# Editing an antibody Fv against a GNAT family N-acetyltransferase

The binder, an antibody Fv, covered a largely helical surface of a GNAT family N-acetyltransferase from Pseudomonadota, where charged side chains lay among hydrophobic ones. All structures and binding effects described here were computed and would need confirming by experiment.

Target: MTDYSCLLETPSVQVYQALRTGSGLSGKTDEAALRGLPNTLFAVQILHQSQPVGMGRVIGDGGCFFQVVDIAVLKAHQGKGLGKRIMGEILKYIEANVPESGYVSLIADGQAQDLYAQFGFVHTAPRSVGMAYRRPGEGA

Starting Fv: VH: QVQLKESGPGLVAPSQSLSITCTVSGFSLTSYDVNWVRQPPGKGLEWLGMISDEDSLAYNSALKSRLSISKDNSKSQVFLKMNSLHTDDTARYYCARVLRLSLDYWGQGTTLTVSS VL: DIQMTQSPASLSASVGETVTITCRASGNEELLVAWYQQKQGKSPQLLVYYDSKLADGVPSRFSGSGSGTQYSLKINSLQPEDFGSYYCQHGDYPPSTFGGGTKLEIK

Predicted complex (target, then binder):
């Protein structure tokens, strides 16, 4: 029996950090996570034998702008459809809770584009492009 | 114009093997999962297994030892094999595309009869 | 594997009535349930995904709902074309399973 289950709760800081780094995403400081996680609009975790192995989150103002963030599955559990399961819960939330004119976006890493496209996300280029703030002194 | 079409042998003797081909058009097998589902005469739908856009496989636990799914992305074909056939394997066999965790397009199905 | 227990197995109703079909998932998991309609001799067709979202072209008299392990498909004001078989399914993660089906017949 593949004891995967779904938990619709924001992860703790410790779980969040473990899932980010264990999936290949960059870490966040404890301060950033402590401040950010309470502002989550919706979160899903995937559990295996009661241990968190994947997550996804929606953040935003609750009306006009929403962003899908933190789609992560531990490397040992990748390739098993869990990313699609996470996106399914996120899209169920979006369809039920995002009002007309609400804008939902994400920033896709190259390999993840196909996953997000299957759930209705499209490139905004060339009409618009993503831009990220680069702090002074980072990656010169 | 998403389409799926199953083709198979129609009639097979017990203990032999089944091979069914699902030919798809209007989408790429590198971008969508395909599921196999069967329906015995007068009965409900039974999920058999899947092959993902990334070649991950899963099978119905009760049938796992007898099933094999593969695909050829360049030919737009998905293949279902089932060994050691029983008369209980008589059914209509479908392939279907997955979108948003549901089966949004189905083939018309192909009937398999297992009879001596 | 998650089992989907669908009820009733068969249901007789008149045009204009409202009916409800239910599925219960084994275990204690939150699922994303889809519903399918199958008319005699035809392939299944998707009605509802994500528990409650109607597929394109599905009349608004159909509605889905669910929470916890309990999921429902409701058909308001039955029309002659609504008679046939209905199946729930979870596609959350493999292995996927279907409910046993409900045959909806004209009374």
């Amino acid at each position: 029996m593949t004891d995967y289950s779904c938990l619709l709760e924001t992860p703790s800081v410790q779980v969040y950090q473990a899932l980010r780094t264990g999936s290949g995403l960059s870490g966040k400081t404890d301060e950033a996570a402590l401040r950010g996680l309470p502002n989550t609009l919706f979160a899903v975790q995937i559990l295996h034998q009661s241990q968190p192995v994947g997550m996804g989150r929606v953040i935003g103002d609750g009306g006009c702008f929403f962003q899908v963030v933190d789609i992560a599955v531990l490397k040992a559990h990748q390739g098993k459809g869990l990313g699609k399961r996470i996106m399914g819960e996120i899209l169920k939330y979006i369809e039920a809770n995002v009002p007309e004119s609400g804008y939902v976006s994400l920033i896709a890493d190259g390999q993840a584009q196909d996953l997000y496209a299957q759930f209705g996300f499209v490139h905004t280029a060339p009409r618009s492009v993503g831009m990220a703030y680069r702090r002074p002194g980072e990656g010169a | 114009q998403v389409q799926l079409k199953e083709s198979g042998p129609g009639l097979v003797a017990p203990s032999q093997s089944l091979s069914i081909t699902c030919t798809v058009s209007g989408f790429s097998l590198t971008s969508y999962d395909v599921n196999w589902v069967r329906q015995p005469p007068g009965k409900g739908l039974e999920w058999l297994g899947m092959i993902s856009d990334e070649d991950s496989l899963a099978y119905n636990s009760a049938l796992k030892s007898r099933l094999s799914i593969s695909k050829d992305n360049s030919k737009s074909q998905v293949f279902l094999k089932m060994n050691s056939l029983h008369t209980d394997d008589t059914a209509r066999y479908y392939c279907a595309r997955v979108l948003r965790l549901s089966l949004d397009y189905w083939g018309q199905g192909t009937t398999l009869t297992v009879s001596s | 594997d998650i089992q989907m227990t669908q009820s009733p197995a068969s249901l007789s109703a008149s045009v204009g009535e409202t009916v409800t079909i239910t599925c219960r998932a084994s275990g204690n998991e939150e699922l994303l349930v889809a519903w399918y309609q199958q008319k005699q001799g035809k392939s299944p067709q998707l009605l509802v995904y994500y528990d409650s979202k109607l597929a394109d072209g599905v009349p608004s008299r159909f509605s889905g709902s669910g929470s916890g392990t309990q999921y429902s498909l409701k058909i308001n004001s039955l029309q002659p074309e609504d008679f046939g078989s209905y199946y729930c399914q979870h596609g959350d993660y493999p292995p996927s399973t279907f409910g046993g089906g409900t045959k909806l017949e004209i009374k």

Residues are numbered sequentially along each chain, not by an antibody scheme. Binder residues are labelled heavy or light, and unlabelled residues are the target's.

At the start, the heavy chain contacted Gly79, Lys84, Gln118 and Phe119. The light chain covered the helix from Arg85 to Glu95 and reached Tyr4, Ser5 and Leu8. Each candidate was made from, and compared with, the best design so far, called the template.

## Heavy L101W

Heavy L101W came out far behind in the prediction. Heavy Leu101, in CDR-H3, had packed against Lys84 and Phe119. The candidate could not be placed reliably on the target, suggesting too little room for an indole ring.

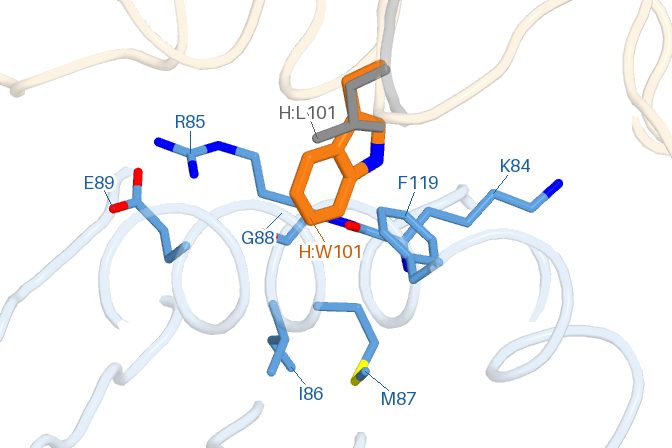
Heavy L101W overlaid on the template's pose near Lys84, Gly88 and Phe119, with the old side chain gray, the new one orange and target residues blue. The close-ups each come from a single predicted structure, whose polar contacts are dashed; a bond that most other predictions lack is treated as absent in the text.

## Heavy S31I + light L32T + light Y93L

Predicted binding was much weaker with heavy S31I + light L32T + light Y93L. Heavy Ser31 had made a backbone hydrogen bond to Gln118, and light Leu32 had rested on Gly88, Glu89 and Lys92. Light Tyr93 had packed against Tyr4 and Arg85 and hydrogen-bonded to the Tyr4 backbone, which a leucine side chain cannot do. The new pose was uncertain, and no single edit could be blamed.

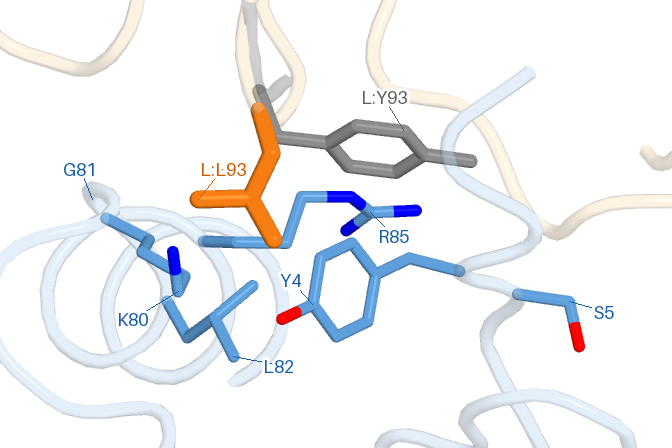
Light Y93L overlaid on the template's pose near Tyr4, Gly81 and Arg85.

## Heavy L99P

Heavy L99P was predicted to destabilize the complex. The leucine had lain against Gln118, whereas the candidate had no dependable pose. Proline may have shortened that reach or constrained CDR-H3.

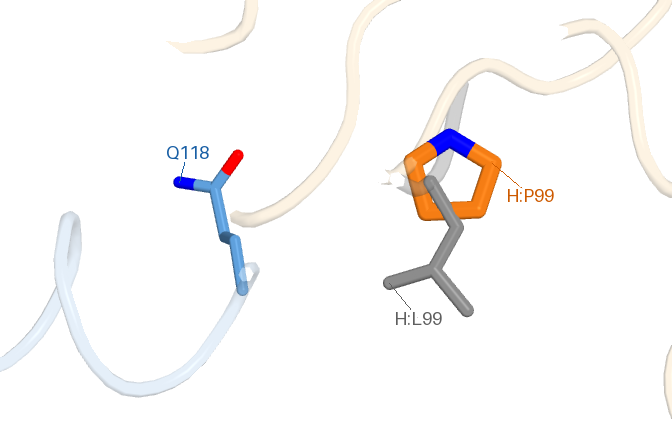
Heavy L99P beside Gln118.

## Heavy R100N + heavy L101A + light Y93T

With heavy R100N + heavy L101A + light Y93T, predicted affinity decreased sharply. Heavy Arg100 had only grazed Gln118, Phe119 and Gly120, but heavy Leu101 and light Tyr93 had both packed against the target. Shrinking all three probably removed too much contact surface, although the binding mode was unresolved.

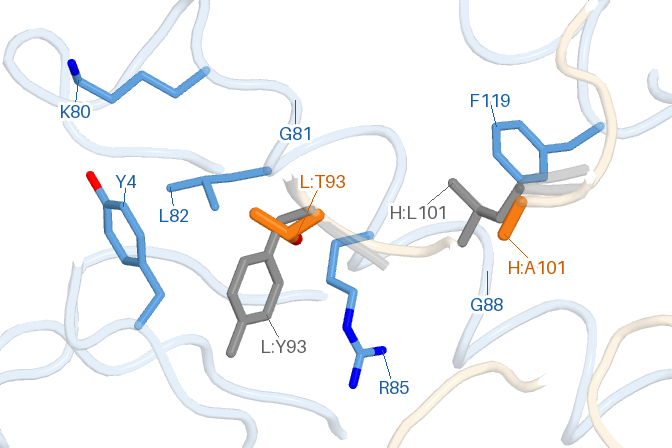
Light Y93T and heavy L101A overlaid on the template's pose near Tyr4, Arg85 and Phe119.

## Heavy D53I + heavy L101K + light Y50N

Heavy D53I + heavy L101K + light Y50N fell far behind in the prediction, with no reliable pose. Isoleucine could not reproduce the salt bridge from heavy Asp53 to Lys84 or its hydrogen bond to Gln118. Heavy Lys101 put a positive charge where leucine had touched Lys84, and light Asn50 lacked the ring that had covered Leu91, Lys92 and Glu95. Any of these could have contributed.

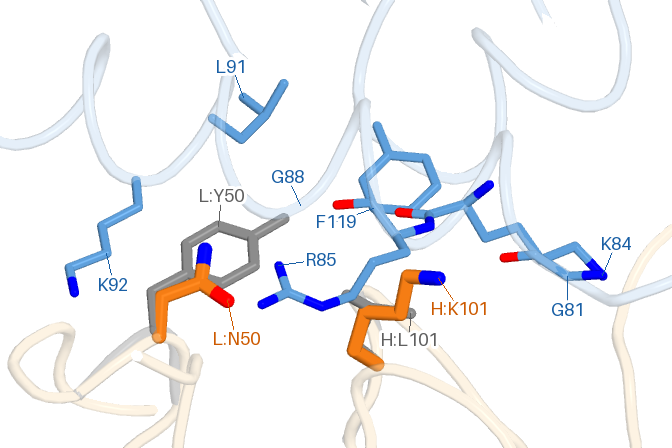
Heavy L101K and light Y50N overlaid on the template's pose near Lys84, Leu91 and Phe119.

## Heavy D33Y

Heavy D33Y was predicted to destabilize the complex severely. The CDR-H1 aspartate had formed a salt bridge with Lys84. A bulky, neutral tyrosine could not supply that pairing, which may explain why the candidate found no clear placement.

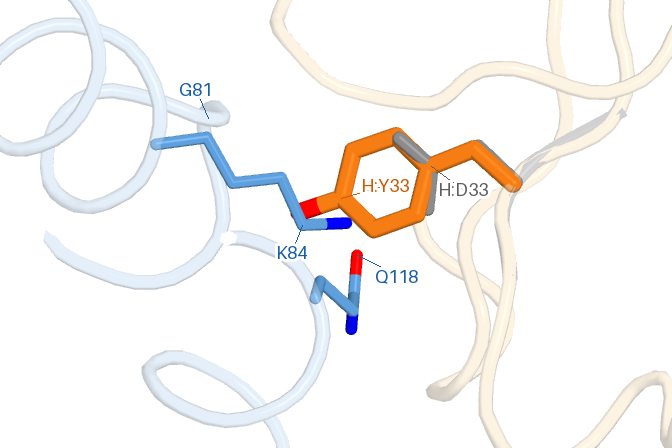
Heavy D33Y overlaid on the template's pose near Gly81, Lys84 and Gln118.

## Light L32H

Predicted affinity decreased with light L32H. The CDR-L1 leucine had packed on the helix at Gly88, Glu89 and Lys92. A flat, polar imidazole probably suited this patch less well, though its contacts could not be established.

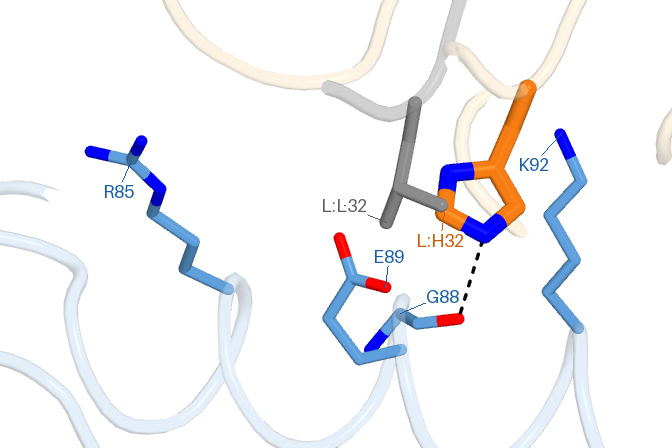
Light L32H near Gly88, Glu89 and Lys92.

## Heavy D53Q + light L31E + light K53Y

Heavy D53Q + light L31E + light K53Y gave much weaker predicted binding and an uncertain pose. Light Leu31 had only brushed Arg85 and Lys92. The other edits removed the charges that paired heavy Asp53 with Lys84 and light Lys53 with Glu95, a plausible but unisolated cause.

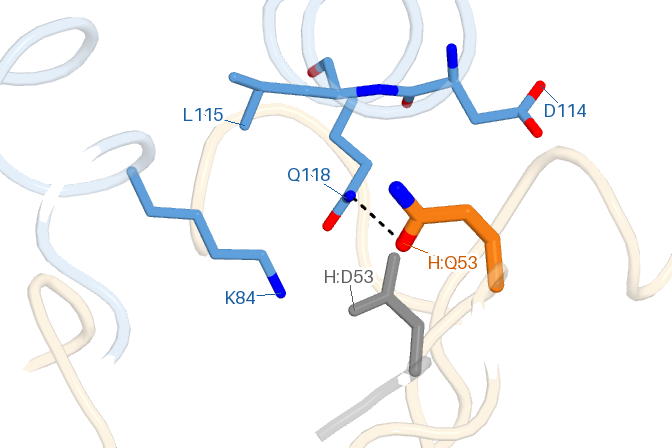
Heavy D53Q near Lys84, Asp114 and Gln118.

## Light P94L

Light P94L came out far ahead in the prediction and became the template. The CDR-L3 proline had been in marginal contact with Lys80, and the leucine made no lasting contact, but the pose shifted. Heavy Arg100 gained a backbone-to-backbone hydrogen bond with Gln118, light Leu32 reached Leu91, and the backbone hydrogen bond of light Glu30 moved from Arg85 to Lys92. Packing of heavy Leu101 on Lys84 and light Glu29 on Ser5 was lost. The benefit therefore seemed indirect, perhaps because removing proline let the loop and the Fv reseat.

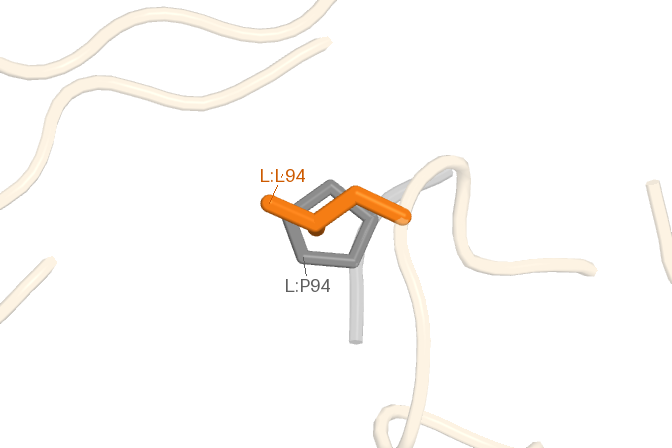
Light P94L, with the earlier binder overlaid on the new pose.

## Light K53R

Predicted binding became much weaker with light K53R. Lysine and arginine at this CDR-L2 position both formed a salt bridge with Glu95, so the contacts did not explain the loss.

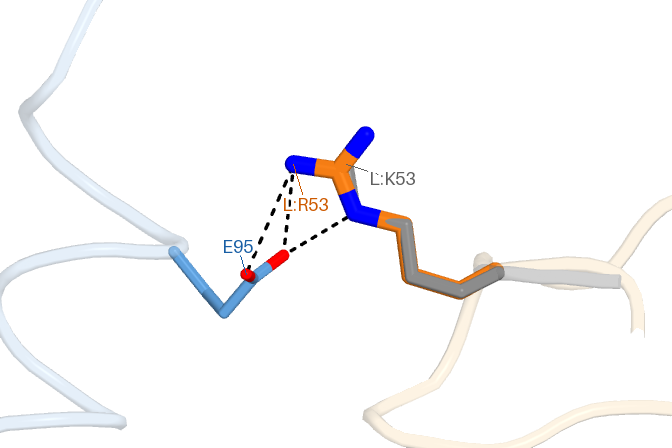
Light K53R beside Glu95.

## Heavy L99Q

Heavy L99Q caused a large decrease in predicted affinity, and the pose was poorly defined. Polar glutamine replaced the leucine lying against Gln118. Together with the proline result, this suggested a need for leucine's nonpolar reach.

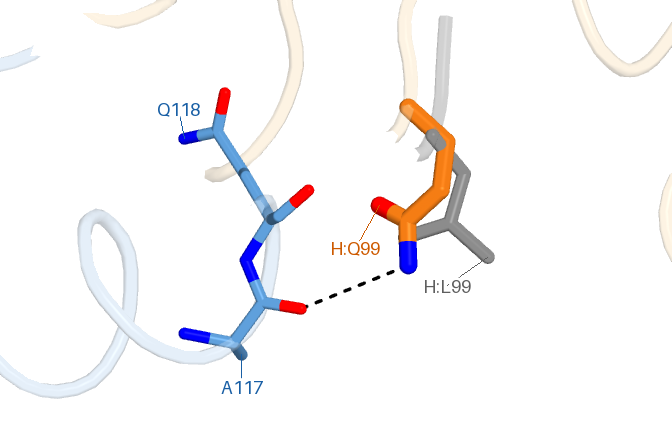
Heavy L99Q near Ala117 and Gln118.

## Heavy R100S

Heavy R100S was predicted to destabilize the complex greatly. In the template, heavy Arg100 packed on Gly120 and shared a backbone hydrogen bond with Gln118. Serine could in principle make that bond, yet no reliable pose emerged, so the long side chain may have helped seat the loop.

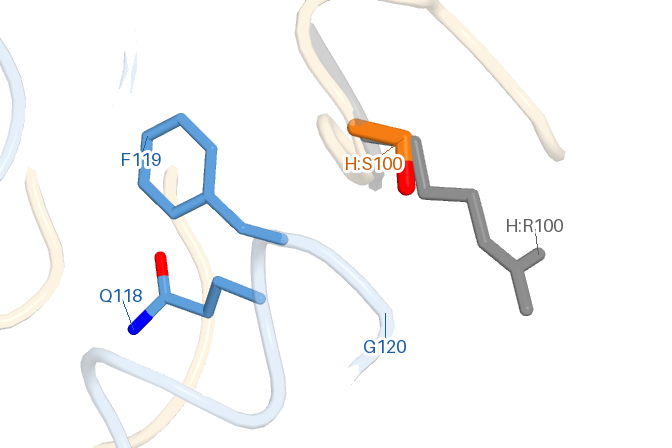
Heavy R100S overlaid on the template's pose near Gln118, Phe119 and Gly120.

## Heavy Y32G

The prediction put heavy Y32G far behind. Both tyrosine and glycine made only glancing contact with Gln118, and heavy Ser31 even gained packing on Asp114. These contacts did not account for the loss, though the ring may have supported CDR-H1.

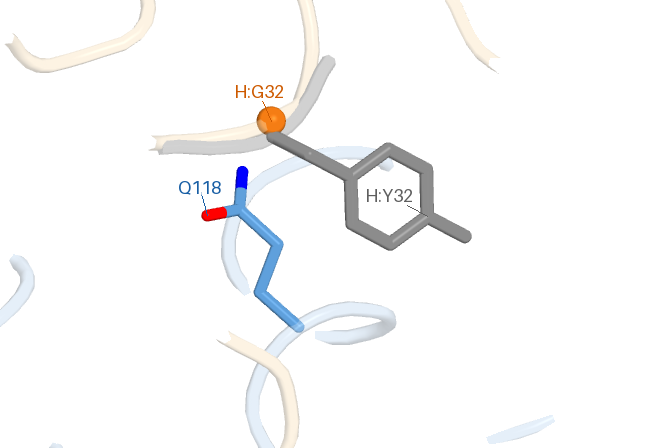
Heavy Y32G beside Gln118.

## Light P95R

Light P95R increased predicted affinity and was carried forward. Neither residue held a steady contact with the target, but nearby light Tyr93 gained packing on Gly81, Lys84 and Arg85. Heavy Ser56 lost its hydrogen bond to the Gly79 backbone, and light Asp92 lost its packing and salt bridge with Lys92. Replacing this proline may have let CDR-L3 present its tyrosine better.

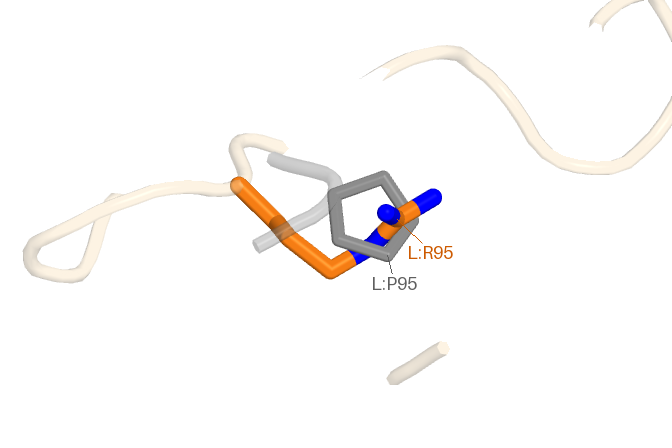
Close-up of light P95R.

## Light K53R with light Arg95 present

On this template, light K53R came out ahead in the prediction and was kept. The salt bridge to Glu95 was again present before and after. The same edit had lost heavily before light P95R was added, so its effect appeared to depend on context, for reasons the contacts did not reveal.

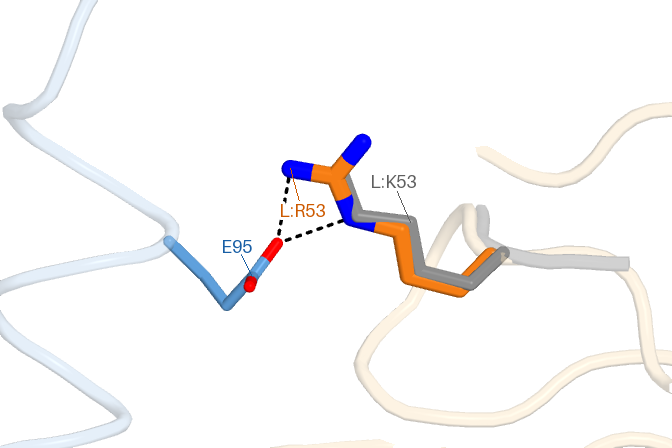
Light K53R beside Glu95.

## Light E30Y + light L32D + light R53K

Predicted binding was far weaker for light E30Y + light L32D + light R53K, and the placement was uncertain. Light Glu30 had made a backbone hydrogen bond to Lys92, while light Leu32 had packed on Leu91, Lys92 and Glu95. Aspartate probably suited a site beside Leu91 and acidic Glu95 poorly. However, the candidate also reversed the preceding gain, so the effects could not be separated.

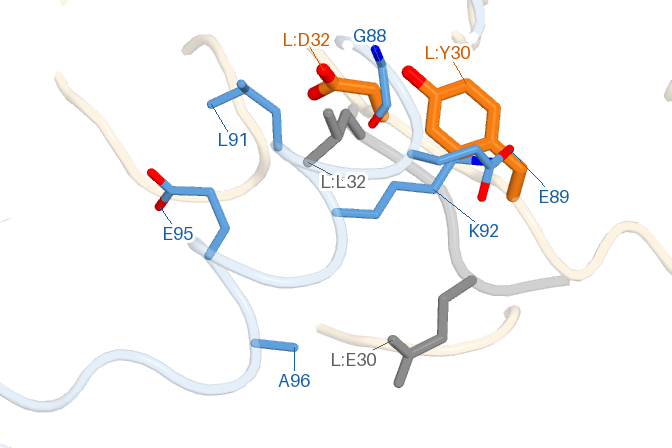
Light L32D and light E30Y overlaid on the template's pose near Leu91, Lys92 and Glu95.

## Heavy S31K + heavy L103F + light D51T

Heavy S31K + heavy L103F + light D51T was predicted to stabilize the complex and became the template. Heavy Lys31 kept the backbone hydrogen bond to Gln118 and added packing on Asp114, whose negative charge could suit lysine. Neither of the other positions had steady target contact before or after, light Asp51 having already lost its initial salt bridge to Lys92. The gain could not be assigned to any one edit.

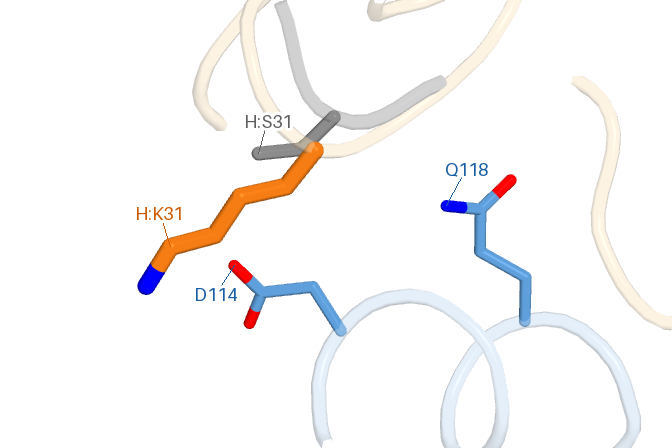
Heavy S31K near Asp114 and Gln118.

## The resulting design and what the target favored

The best design combined heavy S31K + L103F with light D51T + K53R + P94L + P95R. Its predicted binding was much stronger than that of the starting Fv, and its interface was modelled with confidence.

Final Fv: VH: QVQLKESGPGLVAPSQSLSITCTVSGFSLTKYDVNWVRQPPGKGLEWLGMISDEDSLAYNSALKSRLSISKDNSKSQVFLKMNSLHTDDTARYYCARVLRLSFDYWGQGTTLTVSS VL: DIQMTQSPASLSASVGETVTITCRASGNEELLVAWYQQKQGKSPQLLVYYTSRLADGVPSRFSGSGSGTQYSLKINSLQPEDFGSYYCQHGDYLRSTFGGGTKLEIK

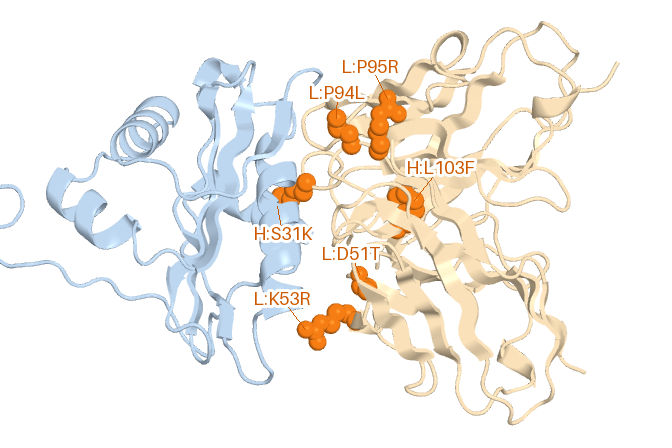
The final complex, with the target pale blue, the binder pale orange and side chains that differ from the start as orange spheres.

The predictions favored complementary charges: heavy Asp33 and Asp53 at Lys84, and a basic residue at light 53 facing Glu95, with arginine preferred only in the later context. Around Gln118, they favored heavy Leu99 for packing and heavy Arg100 for its backbone hydrogen bond and contact with Phe119 and Gly120. Heavy Lys31 fitted beside Asp114, although it was never tested alone.

Nonpolar and aromatic side chains carried much of the rest. Heavy Leu101 lay on Phe119, and light Leu32 on Leu91 and Lys92. Light Tyr50 covered Leu91 and Glu95 and hydrogen-bonded to the Phe119 backbone, while light Tyr93 spanned Met1, Gly81, Lys84 and Arg85. Replacing the prolines at light 94 and 95 was favored, apparently through indirect effects, though light Leu94 ultimately touched Met1.

The predictions argued against neutralizing the acidic partners of Lys84, putting tryptophan at heavy 101, proline at heavy 99 or polar residues at heavy 99 and light 32, and truncating heavy Arg100 or heavy Tyr32.